Interviewer: The target is UPF0102 protein SAMN05192585_1197 from Eubacteriales: MRETGNKGEGYAAEYLKNNGYNTLARNYSSRYGEVDIIASKDEFIVFVEVKTRNSRCAYSPREAVDIAKMRKITKTALCYLQEHPSTLQPRFDVIEIVTKANEPFSVLSCDHIINAFDSVL

The starting nanobody, numbered sequentially along its chain, is: QVQLVESGGGLVQAGGSLRLSCAASRRTSSRYTMAWFRQAPGKEREFVAKIISLLDSKTYGDSVKGRFTISRDNAEYLVYLQMDSLKPEDTAVYYCAAGNPFYTLDTAEQAEYWGQGTQVTVSS

A model of the two together, with the target as the first chain:
């Protein structure tokens, strides 16, 4: 789980870089929670949650980030922006990575959900 | 739009205390960073204190740390500035300001809304 999640996050970071994002921080923590990747592109500063699961999970319902998690991510984003002021518009994305079951790390899909949720202020 | 009205200014002797209030026309909680700025004659508006309600985070300018306290009421329509150990150099017009919580609001240019100000005069 932890090793697969770390590799999924690394994959997501490379995916974002290949799609024109400039990585600003990884695993940024606050007293409220953590944001997996913080990146910028065009007029946006983007706070990214990375979700990694293997295909052996029979069927997970599409898991939205719940309200409590959204609020933690929002609070952590505010902490980041107090320390690193920006005029860019905040955006909250999700990257979902599905890996092959029973293999060390093999990506079946990578879905970048732009503007996956609004800030929970 | 939010409207801001300051009150509580006046004349006070050095070493004294004063509490300023800022009344907002709507709840300020998650929508705004609330701040106090001040302007002495011939000077630029100077950051005094801010509160980010969602984080319950308070920040103070260096010249007022340990003497001033920013706070808010539970209903989140009022923001206070408790000013203790006042000095003549605290003499200024004090302004309440509100800005987007995703900006720092450390400079006057970052404020979206301003009150009209309240005069504080500290006599020696």
């Amino acid at each position: 789980m932890r090793e697969t999640g770390n590799k999924g996050e690394g994959y997501a970071a490379e995916y974002l870089k290949n799609n024109g994002y400039n990585t600003l921080a990884r695993n940024y923590s606050s007293r409220y929670g953590e944001v997996d990747i913080i990146a910028s592109k065009d007029e946006f500063i983007v706070f990214v949650e990375v979700k990694t699961r293997n295909s052996r999970c029979a069927y997970s319902p599409r898991e939205a980030v719940d309200i409590a998690k959204m609020r933690k991510i929002t609070k952590t984003a505010l902490c980041y922006l107090q320390e690193h002021p920006s005029t860019l518009q905040p955006r909250f994305d999700v990257i979902e990575i599905v890996t092959k079951a029973n293999e060390p790390f093999s990506v079946l899909s990578c879905d970048h959900i732009i503007n996956a949720f609004d800030s929970v202020l | 739009q939010v409207q801001l009205v300051e009150s509580g200014g006046g004349l006070v002797q050095a070493g004294g205390s004063l509490r300023l209030s800022c009344a907002a026309s709507r709840r300020t909680s998650s929508r705004y960073t609330m701040a106090w700025f001040r302007q002495a004659p011939g000077k630029e508006r100077e950051f005094v204190a801010k509160i980010i309600s969602l984080l319950d985070s308070k920040t103070y300018g260096d010249s007022v740390k340990g003497r001033f306290t920013i706070s808010r009421d539970n209903a989140e329509y009022l923001v206070y500035l408790q000013m203790d150990s006042l000095k003549p150099e605290d003499t200024a017009v004090y302004y309440c300001a509100a800005g987007n919580p995703f900006y720092t609001l450390d400079t006057a240019e970052q404020a979206e809304y301003w009150g009209q100000g309240t005069q504080v005069t500290v006599s020696s």

Designer: Every structure, and every gain, loss or tie in binding, is a computational estimate rather than a measurement.

Interviewer: The binder's Phe102, in CDR3, packs against the target's Leu78, Leu81, Pro90, Phe92, Ser119 and Leu121. Would it bind better or worse after Phe102Ile?

Designer: Worse, by prediction, and the variant has no reliable pose. Isoleucine keeps the hydrophobic character, but is probably too short and branched to fill this site as a flat ring does.

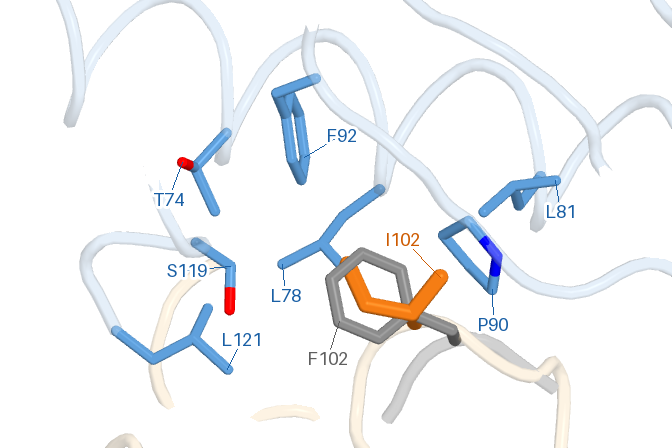
Phe102Ile near the target's Leu78, Leu81 and Phe92, with the old side chain gray, the new one orange and target residues blue. Each close-up shows one of several predicted models, with close polar atoms joined by dashes; some don't hold up in repeat predictions, and the text doesn't count them.

Interviewer: Does Phe102His, at that same site, outperform the starting design, our reference?

Designer: No, it is predicted to underperform, with its placement uncertain. Histidine supplies a ring, but a smaller, polar one that likely suits these mostly nonpolar neighbors poorly.

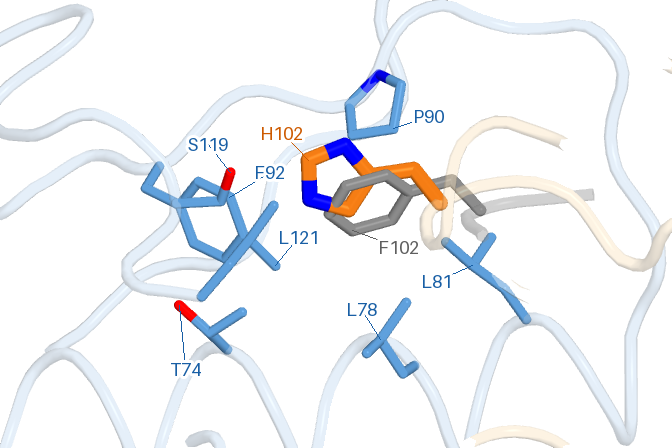
Phe102His with the target's Leu78, Pro90 and Phe92.

Interviewer: In CDR2, Lys50 hydrogen-bonds to the target's Gln82. Should Lys50Val be avoided?

Designer: Yes, predicted binding drops, and no convincing complex emerges. Valine has neither lysine's reach nor a side-chain donor, so losing that bond is a plausible cause.

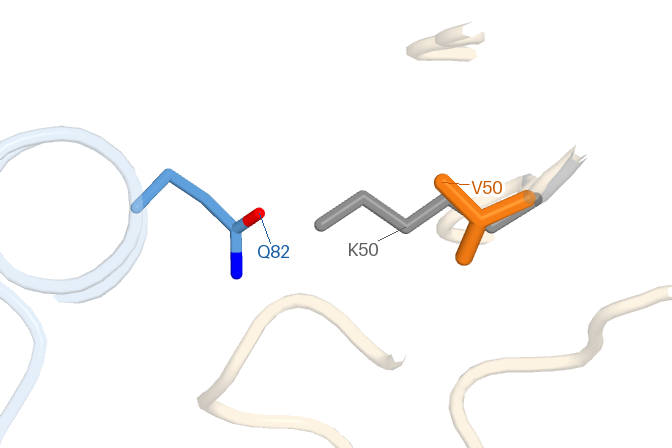
Lys50Val laid onto the reference pose, beside the target's Gln82.

Interviewer: The binder's Leu54, also in CDR2, rests on the target's Lys75, Leu78 and Leu121. Is Leu54Tyr something I'd regret ordering?

Designer: Probably; binding is expected to worsen. The new contacts can't be read with confidence, but a long, rigid ring may fit badly where leucine sits.

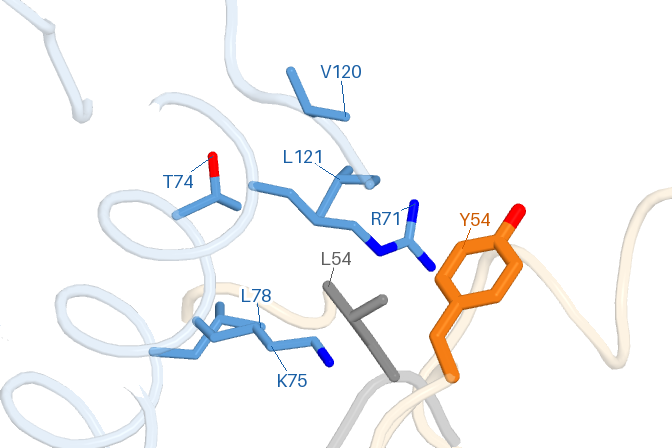
Leu54Tyr laid onto the reference pose, near the target's Lys75, Leu78 and Leu121.

Interviewer: Tyr103 in CDR3 lies against the target's Thr87. Would the nanobody bind more or less tightly with Tyr103Gly?

Designer: Less tightly, the prediction suggests, and it no longer settles on a pose. Glycine removes the side chain covering that target loop, and may also loosen CDR3 right beside Phe102.

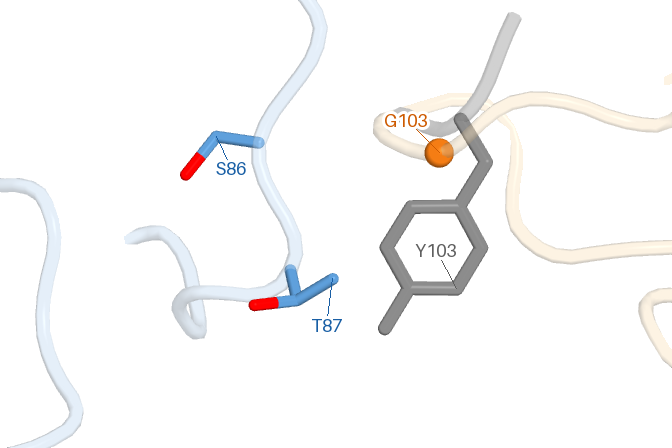
Tyr103Gly with the target's Ser86 and Thr87.

Interviewer: Ile52 in CDR2 packs against the target's Gln82. Does Ile52Leu beat the reference?

Designer: No, it falls behind in the predictions and lacks a trustworthy binding mode. These residues are isomers, so shape is the likely issue. Moving the branch outward could disturb the packing or the loop's conformation.

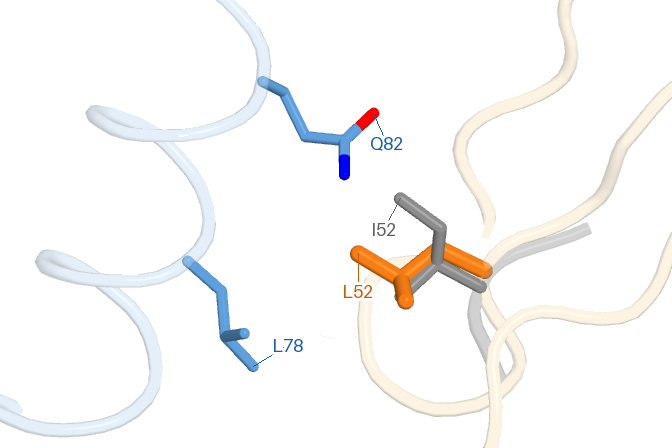
Ile52Leu near the target's Leu78 and Gln82.

Interviewer: Back to the binder's Phe102, in its hydrophobic site between the target's helix, strand and tail. Should I avoid Phe102Gly?

Designer: Yes, computed binding falls, with no dependable pose. Removing the ring presumably leaves the site empty and gives up the binder's broadest patch of packing.

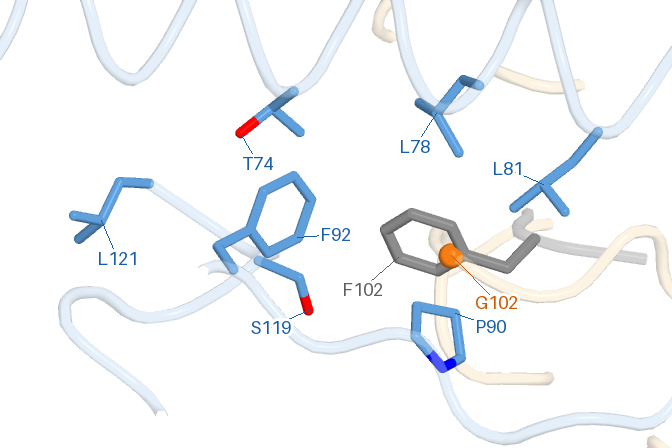
Phe102Gly with the target's Leu78, Leu81, Phe92 and Leu121.

Interviewer: Next door, the binder's Pro101 touches Leu121, the last residue of the target chain. Would I regret Pro101Tyr?

Designer: Probably, since modelled binding weakens and the docking becomes uncertain. Tyrosine may be too bulky for this spot, though the contacts can't confirm that.

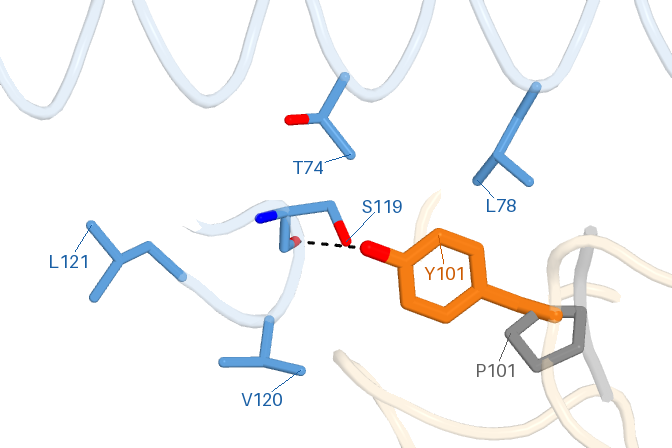
Pro101Tyr near the target's Leu78, Val120 and Leu121.

Interviewer: The binder's Leu54 meets the target's Lys75, Leu78 and Leu121. Would the nanobody bind better or worse after Leu54Phe?

Designer: Worse, the prediction says, again without a clear pose. Since phenylalanine loses too, tyrosine's hydroxyl is unlikely to be the whole problem. The aromatic ring they share is the better suspect.

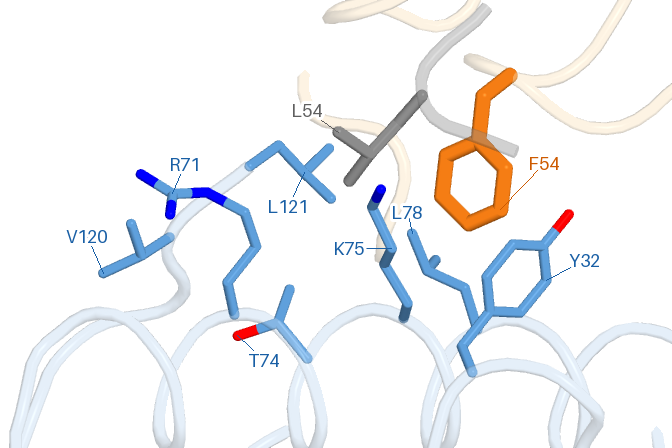
Leu54Phe with the target's Lys75, Leu78 and Leu121.

Interviewer: Leu55 in CDR2 packs on the target's Tyr32, Lys75, Leu78 and Cys79, and its backbone hydrogen-bonds to Tyr32. Does Leu55Trp outperform the reference?

Designer: No, it is expected to do worse, and its position on the target is unresolved. The site may be closely fitted to leucine, so an indole could push the backbone away from Tyr32.

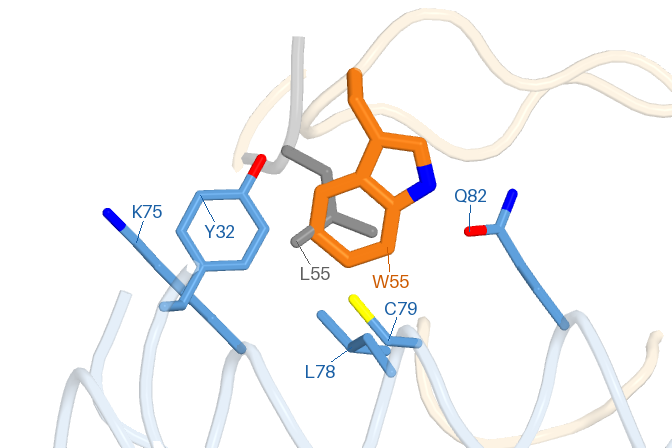
Leu55Trp among the target's Tyr32, Lys75, Leu78 and Cys79.

Interviewer: Phe102Tyr adds a hydroxyl to the ring that meets the target's Pro90 and Phe92. Is that one to avoid?

Designer: Yes, predicted binding declines, and no firm pose remains. The hydroxyl may lack room, or be buried without a hydrogen-bond partner.

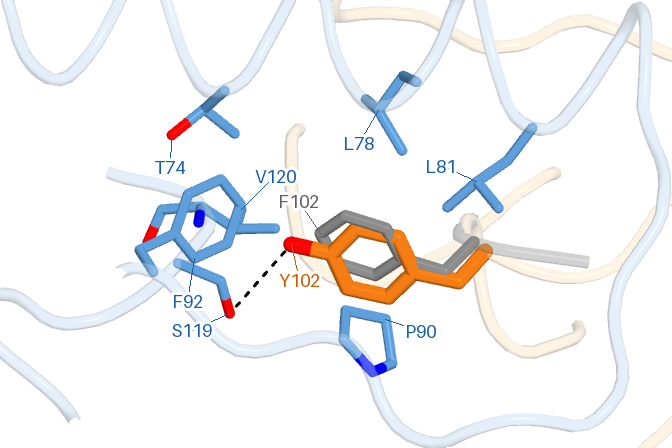
Phe102Tyr near the target's Leu81, Pro90, Phe92 and Ser119.

Interviewer: And would I regret Phe102Met, which puts a flexible chain among those same target residues?

Designer: Probably; it too is predicted to bind less well, with no well-defined complex. Taken together, the substitutions here suggest that the site wants phenylalanine's size, flatness and nonpolar character all at once.

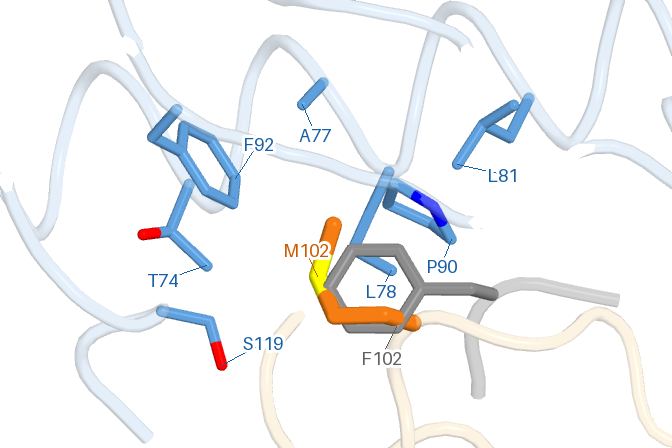
Phe102Met with the target's Leu78, Leu81, Pro90 and Phe92.

Interviewer: Is Leu55Met better or worse, where the binder's leucine sits between the target's Tyr32 and the helix carrying Cys79?

Designer: Worse in the prediction, and its contacts are uncertain. Methionine is close to leucine in volume, so alongside the tryptophan result, this suggests that leucine's branched shape matters as well as its size.

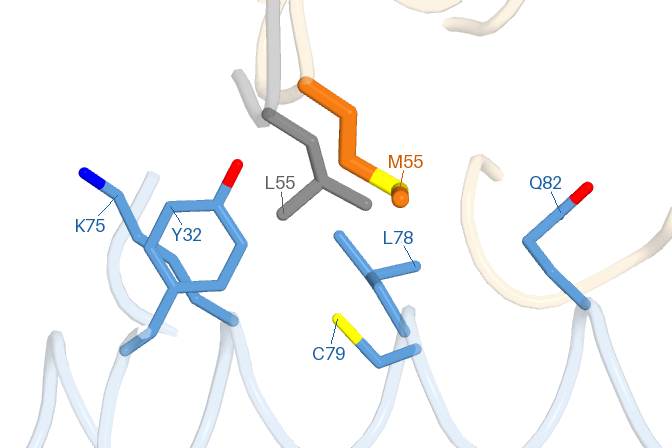
Leu55Met near the target's Tyr32, Leu78 and Cys79.

Interviewer: Thr104 in CDR3 packs against the target's Gln82 and Pro85. Does Thr104Val outperform the reference?

Designer: Yes, it is predicted to, and it becomes the new reference. Val104 keeps the same partners. Elsewhere, the binder's Tyr103 gains a hydrogen bond to the backbone of the target's Leu88, while Ser30 in CDR1 loses its bond to the backbone of the target's Leu121. Swapping a hydroxyl for a methyl preserves the shape and probably suits the nonpolar proline ring better.

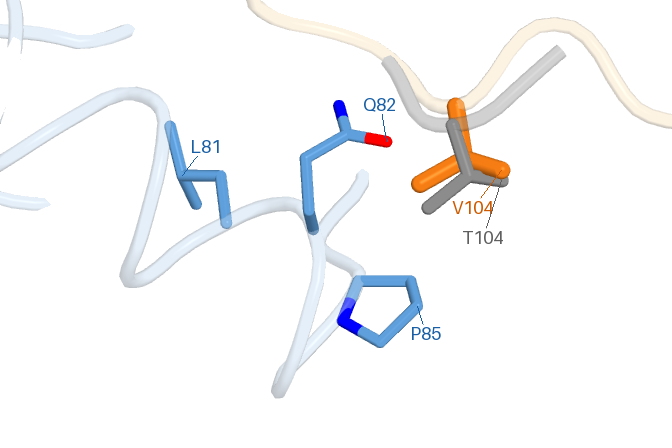
Thr104Val beside the target's Leu81, Gln82 and Pro85.

Interviewer: Ser53 in CDR2 makes no consistent contact with the target. With Val104 in place, should Ser53Glu be avoided?

Designer: No, it boosts predicted binding and joins the reference. Glu53 has no lasting target contact either, so the contacts don't explain the gain. An effect on loop shape or long-range electrostatics is only a guess.

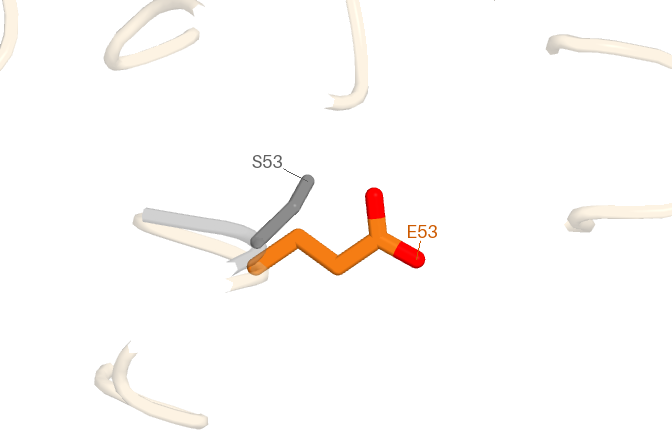
Ser53Glu, with no target residue close enough to be drawn.

Interviewer: In this reference, the binder's Pro101 touches the target's Leu78 and Leu121. Is Pro101Val something I'd regret ordering?

Designer: No, it improves predicted binding and is kept. Val101 meets the same leucines. The binder's Ser30 picks up packing against Leu121, while its Leu54 loses contact with Leu78. A compact hydrophobic side chain may nestle here where tyrosine seemingly could not, although tyrosine was tested in the starting design.

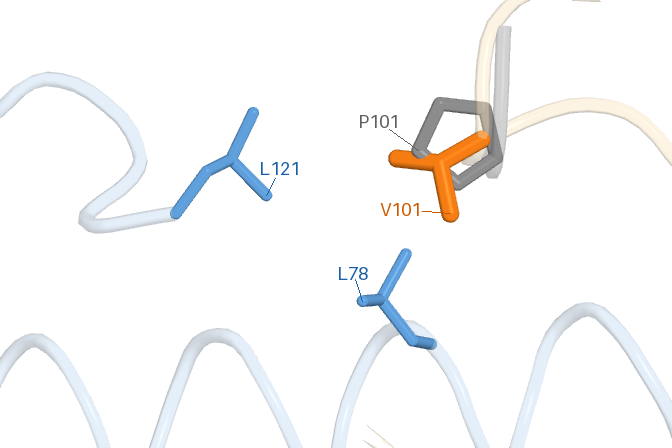
Pro101Val with the target's Leu78 and Leu121.

Interviewer: Which design is best overall?

Designer: The one carrying Ser53Glu + Pro101Val + Thr104Val. It is predicted to bind far better than the start, with a confidently modelled interface. Its sequence is: QVQLVESGGGLVQAGGSLRLSCAASRRTSSRYTMAWFRQAPGKEREFVAKIIELLDSKTYGDSVKGRFTISRDNAEYLVYLQMDSLKPEDTAVYYCAAGNVFYVLDTAEQAEYWGQGTQVTVSS

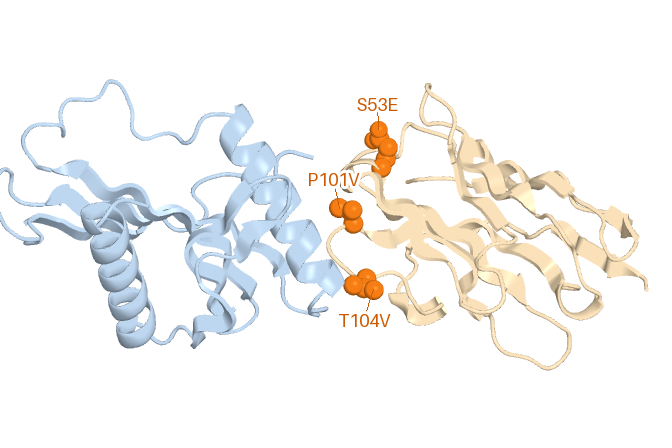
The whole final complex, with the target pale blue, the binder pale orange and the side chains that differ from the start as orange spheres.

Interviewer: So what does this target want from a binder?

Designer: The predictions favor closely fitted hydrophobic packing around the target's Leu78 and Leu121. The binder's Phe102 appears central, reaching Leu81, Pro90 and Phe92 as well. Valine is favored on either side, at 101 against the target's leucines and at 104 against its Gln82 and Pro85. Tyr103 covers the target's Thr87 and bonds to the Leu88 backbone.

In CDR2, they favor Leu54 against the target's Lys75 and Leu121, and Leu55 against its helix, with backbone hydrogen bonds to its Arg31 and Tyr32. The target's Gln82 is served by a hydrogen bond from Lys50 and packing from Ile52. Glutamate is preferred to serine at binder position 53, for reasons unknown.

They weigh against bulky aromatics at 54, 55 and 101, against trimming Lys50 or Tyr103, and against every replacement tried for Phe102. Even mild swaps such as Ile52Leu and Leu55Met are disfavored, so shape seems to count as much as hydrophobicity.